# Designing an antibody Fv against a Salinicoccus phosphotransferase

The target is phosphoenolpyruvate--glycerone phosphotransferase from Salinicoccus.

Target sequence: MADILIISHSSKIAEGTKALVEQMAKDVTIHASGGVDGEIGTNIDQISEMLGSTGDDTICFYDIGSSLMNLEMAVEMYDGPHSVHISKAPLVEGSFLAGVESSVGTGTEDILEKLDEMKK

Starting Fv, numbered sequentially along its heavy (H:) and light (L:) chains: VH: EVQLVESGGGLVQPGGSLRLSCAASGFTLYKAYMNWVRQAPGKGLEWVSYITAYLGDTYYADSVKGRFTISRDNAKNSLYLQMNSLRAEDTAVYYCAREGFFRDGDLAVLALDYWGQGTLVTVSS VL: DIVMTQSPLSLPVTPGEPASISCRSSQSLLDSQGNTYLDWYLQKPGQSPQLLIYLVSNRFSGVPDRFSGSGSGTDFTLKISRVEAEDVGVYYCMQSLELITFGQGTRLEIK

A model of the two together, with the target as the first chain:
């Protein structure tokens, strides 16, 4: 069951998106990170820690700006056993689709194909 | 270790086309931002284009937009620049350059940490 | 586009003496997170450019500590505390806040 990682420039956006997806995907592990002390952006160490704690393949969603760059660096640094994928799908709609599909046992590759049809 | 080797330069007439290649070794090309930067004879550096890590979004300087296309082949670990509708002002040495990731505190930043040796493109009648 | 303007464009220096190169941007290079996207590159004669300093003041690996960068907003300076013969070449500032643009270059020569 693929894990979902939600990275946003805002902690409210990240946590709100997680809460929304959890309503329909209660058995899926969802990680959220956003903002540092009210500033825009995310923390490389927070993302790396979340990637290190995943139990399965991970599909990552971002909103804009340095969120993507920090995510890209954290993915480059990742040395764990699971595959990590960055999606272009919109943060809320994409993570919701991925969460629901993961909760019903859809495989990572099939989820990624569906997300590619959404594209930002 | 990290090496970038450009090829495909040469003499071409105005309005012609040319494809530059950049073979990368010592790193996985799609995990980095990759750039083309050019330098006209006796002139300064001019950024031409880059392709982003992973997602592969492409960006261009206004001077080449619509005429040049950056691309990569992940299986060959190679970067390309397709140059169409060439003009005399496109005459330059073309460098392939990598943007590596660096930290500034908690944030990732990019810098052009490795450059190839360049390939000369001459656009002349 | 962000325009990068260097001065001087030519800088003859006596070996052992300091050198200073100015770079100005047409708009602030500061982003909303407090990062300032200004780098310095050196192109030695007959060579490809090489990274010297990233994010205003961070020396790239292997760059001697006689090189230092400073500045903020739109005004930036590269200093060489004691110029050596190997420092000859053209110095470029570069912004990466909005795409990439280089300054015109400053040619440092030994007089």

All structures and binding effects described here are computed predictions, and none has been measured.

## Side chains of CDR-H3 and CDR-H2

The first step is H:Phe101Met. Next to its parent, the best design so far, this variant is predicted to bind the target much worse. In CDR-H3, the phenylalanine ring rests against target Glu72 and Met73, both in a helix. The variant cannot be placed reliably on the target, so its contacts are unknown. Methionine is hydrophobic too, but a flexible chain may be a poor substitute for a broad, rigid ring.

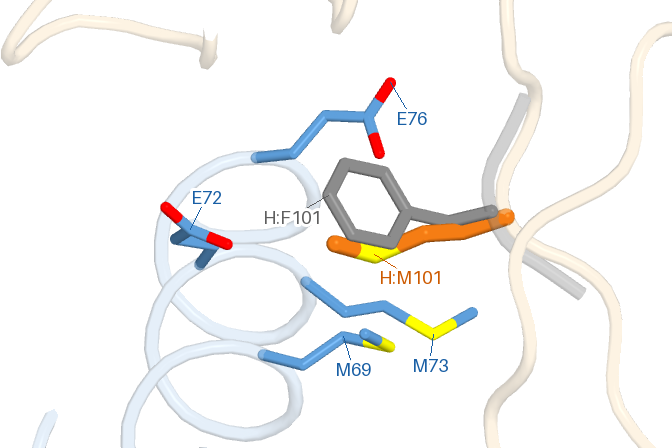
H:Phe101Met laid onto the parent's pose, with the old side chain in gray, the new one in orange and target Met69, Glu72, Met73 and Glu76 in blue. In every panel, a dashed line is a polar contact in that particular model; the text counts only contacts that most of the models share.

After H:Asp106Gly, modelled binding is far weaker than the parent's. This CDR-H3 aspartate lies against target Asn43 and makes a backbone-to-backbone hydrogen bond with Ile44, but it also sits near the like charge of target Asp45. Glycine removes that charge, yet the variant has no dependable binding pose. In this parent, the side chain may be helping to hold the loop in place.

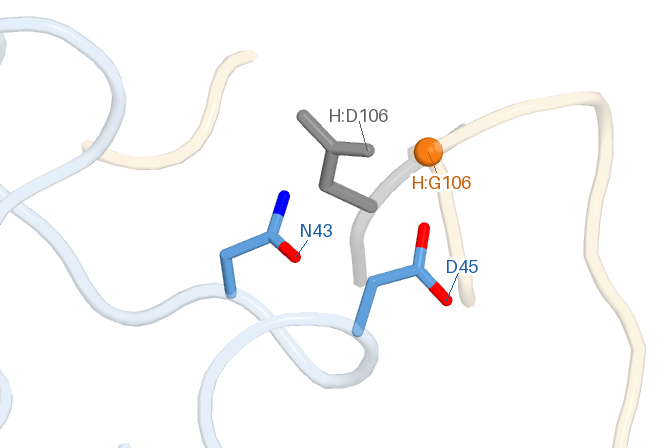
H:Asp106Gly, shown with target Asn43 and Asp45.

Next comes H:Leu55Met, which is computed to bind much more weakly than the parent. The leucine, in CDR-H2, fits against target Tyr62 and Ile86, both in strands, and against Lys88. How the methionine variant would sit is uncertain, but a branched side chain plausibly fills this largely nonpolar site better than a linear one.

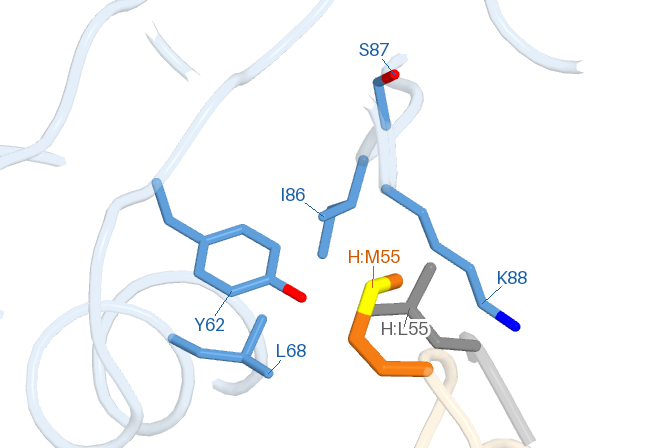
H:Leu55Met, shown with target Tyr62, Leu68, Ile86, Ser87 and Lys88.

## The middle of CDR-H3

Introduced into the parent, H:Leu107Gln produces a predicted gain in binding. Leucine only grazes target Ile44 and Asn70, whereas glutamine forms hydrogen bonds with the backbone of target Thr42 and with Asn70. An amide can both donate and accept hydrogen bonds, so it probably makes use of polar partners that a hydrocarbon cannot engage. This variant becomes the parent.

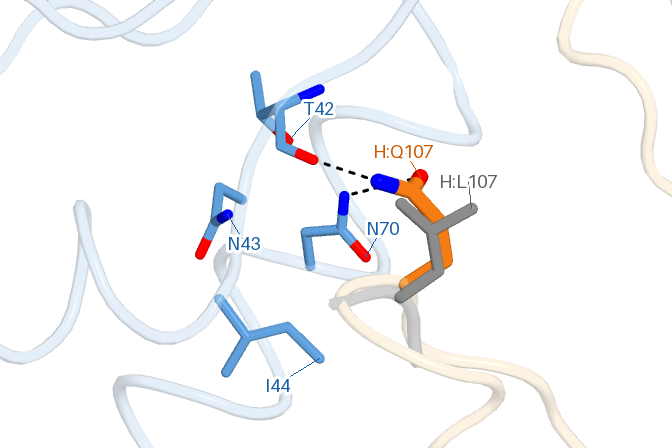
H:Leu107Gln, shown with target Thr42, Asn43, Ile44 and Asn70.

H:Asp106Gly, now made beside H:Gln107, is expected to raise affinity. In this parent the aspartate both touches target Asn43 and hydrogen-bonds to it. Glycine gives up those contacts and keeps only the backbone hydrogen bond with target Ile44, so the contacts alone do not explain the gain.

The two parents that receive this edit differ only at H:107. Perhaps glutamine anchors the loop well enough for glycine's conformational freedom to become useful. The wider lesson is that an edit's effect can reverse when its neighbour changes. The glycine is carried forward with the glutamine.

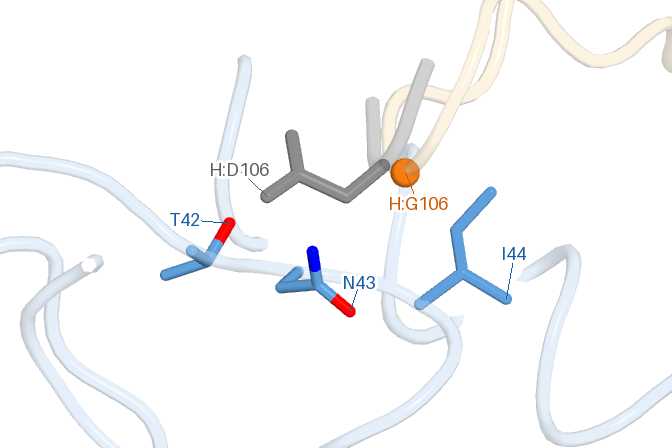
H:Asp106Gly, shown with target Thr42, Asn43 and Ile44.

## Contacts around Met69, Tyr62 and Asn70

As a variant of the new parent, H:Leu110Ile is predicted to be a much weaker binder. The CDR-H3 leucine leans on target Met69, and the isoleucine variant yields no trustworthy pose. The two residues are isomers, but isoleucine branches closer to the backbone. This suggests that shape, or its effect on the loop, matters here beyond hydrophobicity.

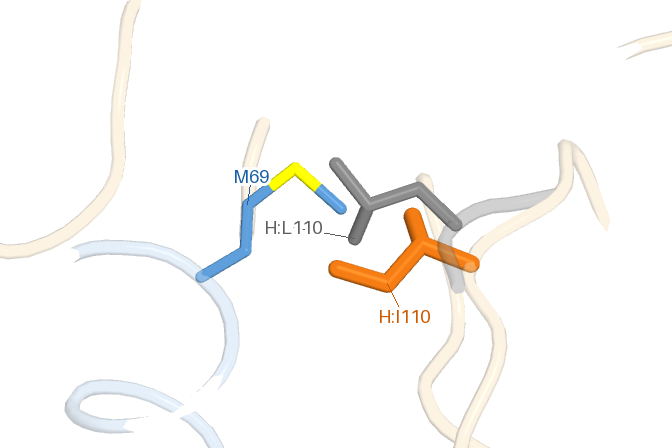
H:Leu110Ile laid onto the parent's pose, with target Met69.

With H:Leu55Met in the current parent, the Fv is again predicted to bind far worse. This time the contacts can be compared. Leucine reaches target Tyr62, Leu68, Ile86 and Lys88, while methionine keeps only the last two. Next door, H:Tyr54 gains a hydrogen bond to target Glu76 but loses touch with Ile86. The poorer nonpolar fit is the likely cost, and it supports the idea that this site suits leucine's branched end.

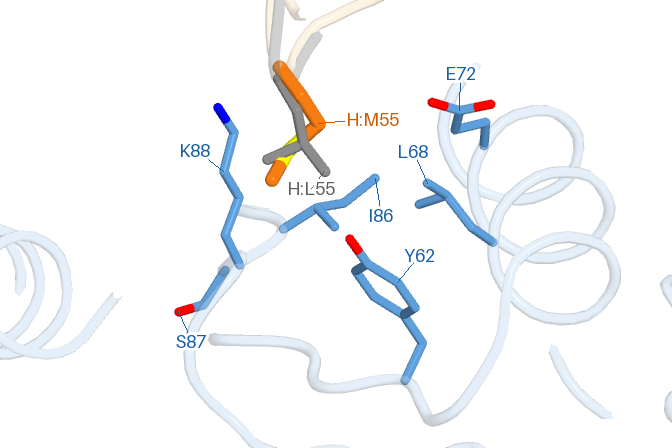
H:Leu55Met, shown with target Tyr62, Leu68, Glu72, Ile86, Ser87 and Lys88.

Computed binding after H:Gln107Ile falls far below the parent's. Although the variant's position on the target is unresolved, an isoleucine side chain cannot make glutamine's hydrogen bonds to the target Thr42 backbone and Asn70. Both leucine and isoleucine fare worse than glutamine here, which points to a preference for a polar group. H:Gln107 stays.

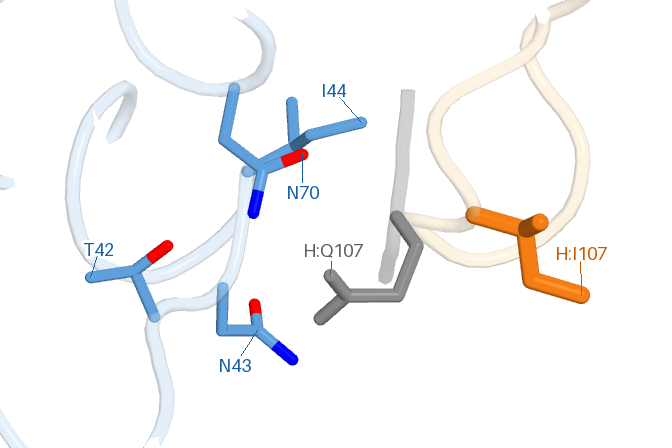
H:Gln107Ile laid onto the parent's pose, with target Thr42, Asn43, Ile44 and Asn70.

## The helix face from Glu72 to Glu76

The following step, H:Phe101Leu, is modelled as binding much more weakly than the parent. Leucine still meets target Glu72 but no longer reaches Met73. The effect spreads to CDR-H2, where H:Tyr54 loses target Val75 and Ile86 and H:Leu55 also loses Ile86, although H:Tyr54 picks up a hydrogen bond to Glu76. The ring at H:101 may therefore help seat the neighbouring loop as well as cover its own patch.

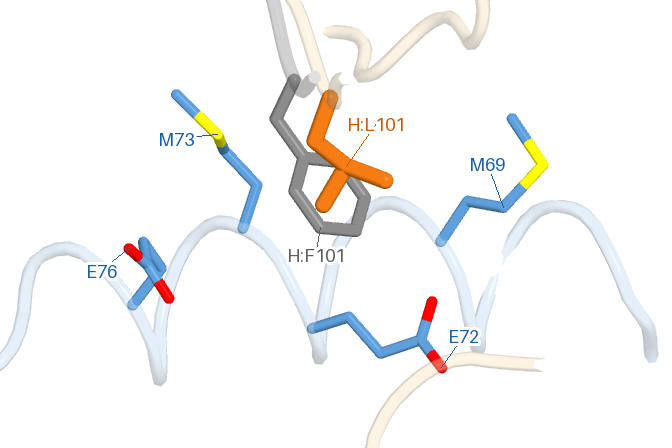
H:Phe101Leu, shown with target Met69, Glu72, Met73 and Glu76.

H:Phe101Tyr brings a predicted loss in binding, though a smaller one than leucine does. Tyrosine preserves the contacts with target Glu72 and Met73 and adds a hydrogen bond to Glu72, so the contacts do not account for the loss. Possibly the hydroxyl costs more to remove from water than the new bond repays. Taken together, the substitutions suggest that this position favors an aromatic ring without a polar tip, and H:Phe101 remains.

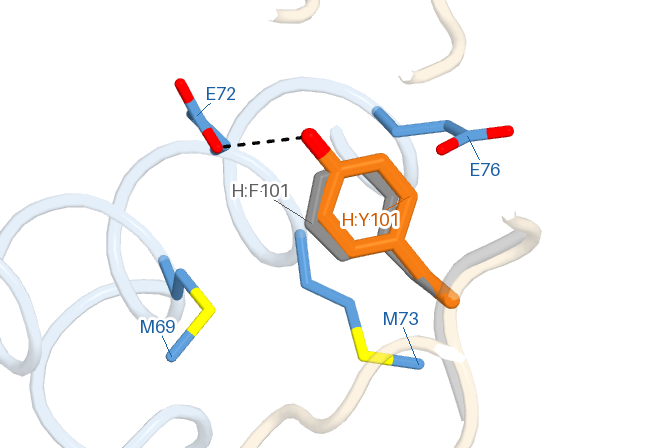
H:Phe101Tyr, shown with target Met69, Glu72, Met73 and Glu76.

H:Tyr54Phe is expected to increase affinity over the parent. In CDR-H2, the tyrosine lies against target Glu72, Val75 and Ile86, with no hydrogen bond to the target in this parent. Phenylalanine keeps these contacts and also touches Glu76, as H:Phe101 now does too. Removing the hydroxyl probably lets the rings settle more closely on the helix, where even glutamates offer nonpolar carbon atoms along their side chains. This variant becomes the parent.

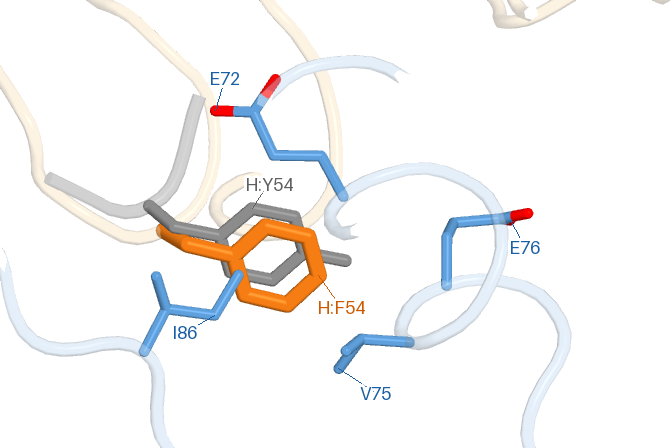
H:Tyr54Phe, shown with target Glu72, Val75, Glu76 and Ile86.

The H:Ala32Lys variant is predicted to bind about as well as the parent. This CDR-H1 alanine has no lasting contact with the target, while lysine forms a salt bridge with target Glu76. A salt bridge can add little when both charges are already well solvated by water and a long side chain must be held still, which may be the case here. The edit is not carried forward.

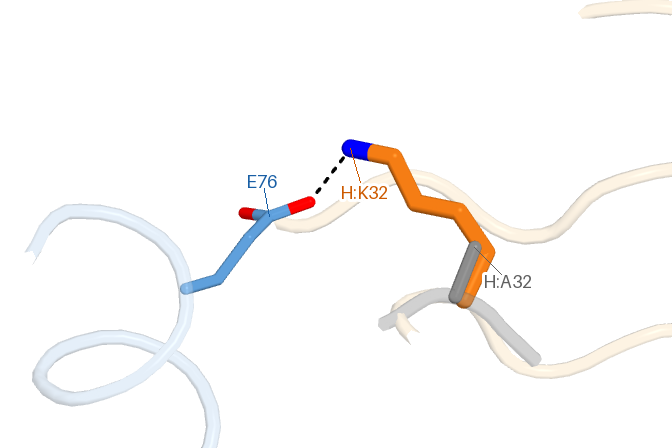
H:Ala32Lys, shown with target Glu76.

## Contacts around Ser66 and Met69

In the light chain, L:Gln33Asn leaves modelled binding roughly unchanged. The CDR-L1 glutamine only brushes target His9 and Ser66, and the shorter asparagine brushes Ser66 alone. With so little contact either way, this position seems to contribute little. The parent keeps its glutamine.

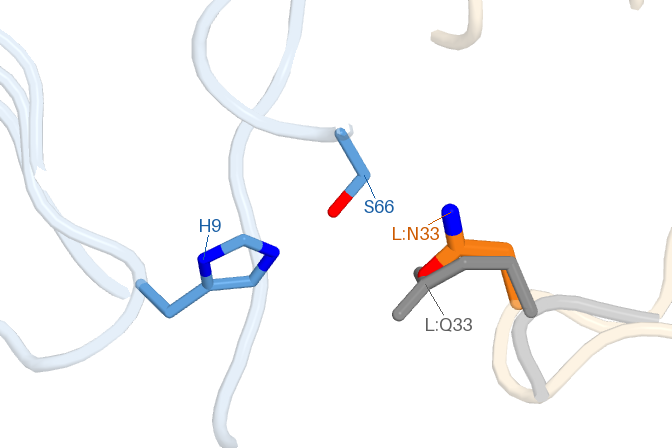
L:Gln33Asn, shown with target His9 and Ser66.

H:Leu110Pro is computed to bind far more weakly than the parent. Proline still touches target Met69, while H:Phe101 gains contact with Met69 and loses it with Glu76. That shift suggests a rearrangement of CDR-H3, which fits proline's restricted backbone and lack of an amide hydrogen. Since isoleucine also constrains the backbone more than leucine does, both results may reflect a need to preserve the loop's shape. H:Leu110 is retained.

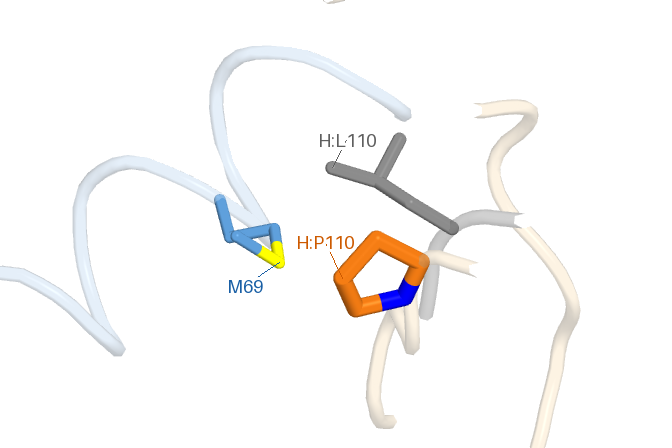
H:Leu110Pro, shown with target Met69.

## The whole interface

The best design overall is H:Tyr54Phe/H:Asp106Gly/H:Leu107Gln. It is predicted to bind far better than the starting Fv, and its interface is modelled with confidence.

Final sequence: VH: EVQLVESGGGLVQPGGSLRLSCAASGFTLYKAYMNWVRQAPGKGLEWVSYITAFLGDTYYADSVKGRFTISRDNAKNSLYLQMNSLRAEDTAVYYCAREGFFRDGGQAVLALDYWGQGTLVTVSS VL: DIVMTQSPLSLPVTPGEPASISCRSSQSLLDSQGNTYLDWYLQKPGQSPQLLIYLVSNRFSGVPDRFSGSGSGTDFTLKISRVEAEDVGVYYCMQSLELITFGQGTRLEIK

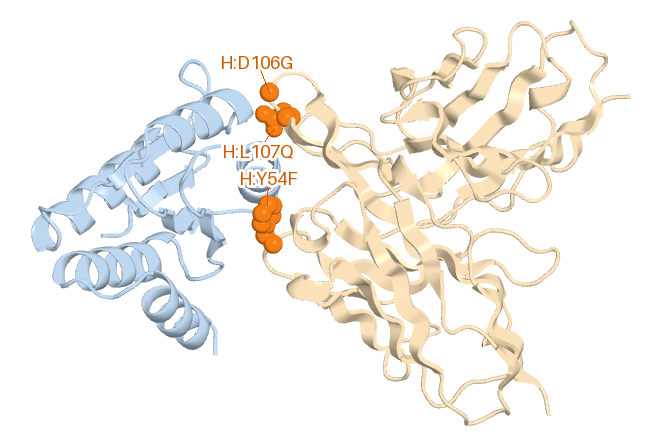
The whole final complex, with the target in pale blue, the binder in pale orange and the side chains that differ from the start as orange spheres.

The predictions favor an interface carried by the heavy chain, with closely fitted nonpolar side chains. Phenylalanines at H:54 and H:101 cover the target helix from Glu72 to Glu76. Leucine at H:55 fits against target Tyr62, Leu68, Ile86 and Lys88, and leucine at H:110 meets target Met69.

Near target Thr42, Ile44 and Asn70, the predictions favor hydrogen bonding, through an amide at H:107 and the backbone of H:106. Glycine is preferred at H:106, but only with that glutamine beside it.

Other contacts are present in both the starting and final models, though no step tests them. H:Tyr33 hydrogen-bonds to target Glu72, while H:Asp57 and H:Arg103 form salt bridges with target Lys88 and Asp45, respectively. H:Ala108 nestles among target Ile44, Met69 and Met73, with its backbone hydrogen-bonded to Asn70.

The predictions argue against methionine at H:55, methionine or leucine at H:101, a hydroxyl on either phenylalanine ring, leucine or isoleucine at H:107, and isoleucine or proline at H:110. A positive charge at H:32 or a shorter amide at L:33 offers no clear advantage. On this target, an extra hydrogen bond or salt bridge does not by itself improve predicted binding, and the fit of the nonpolar side chains is the first thing to preserve.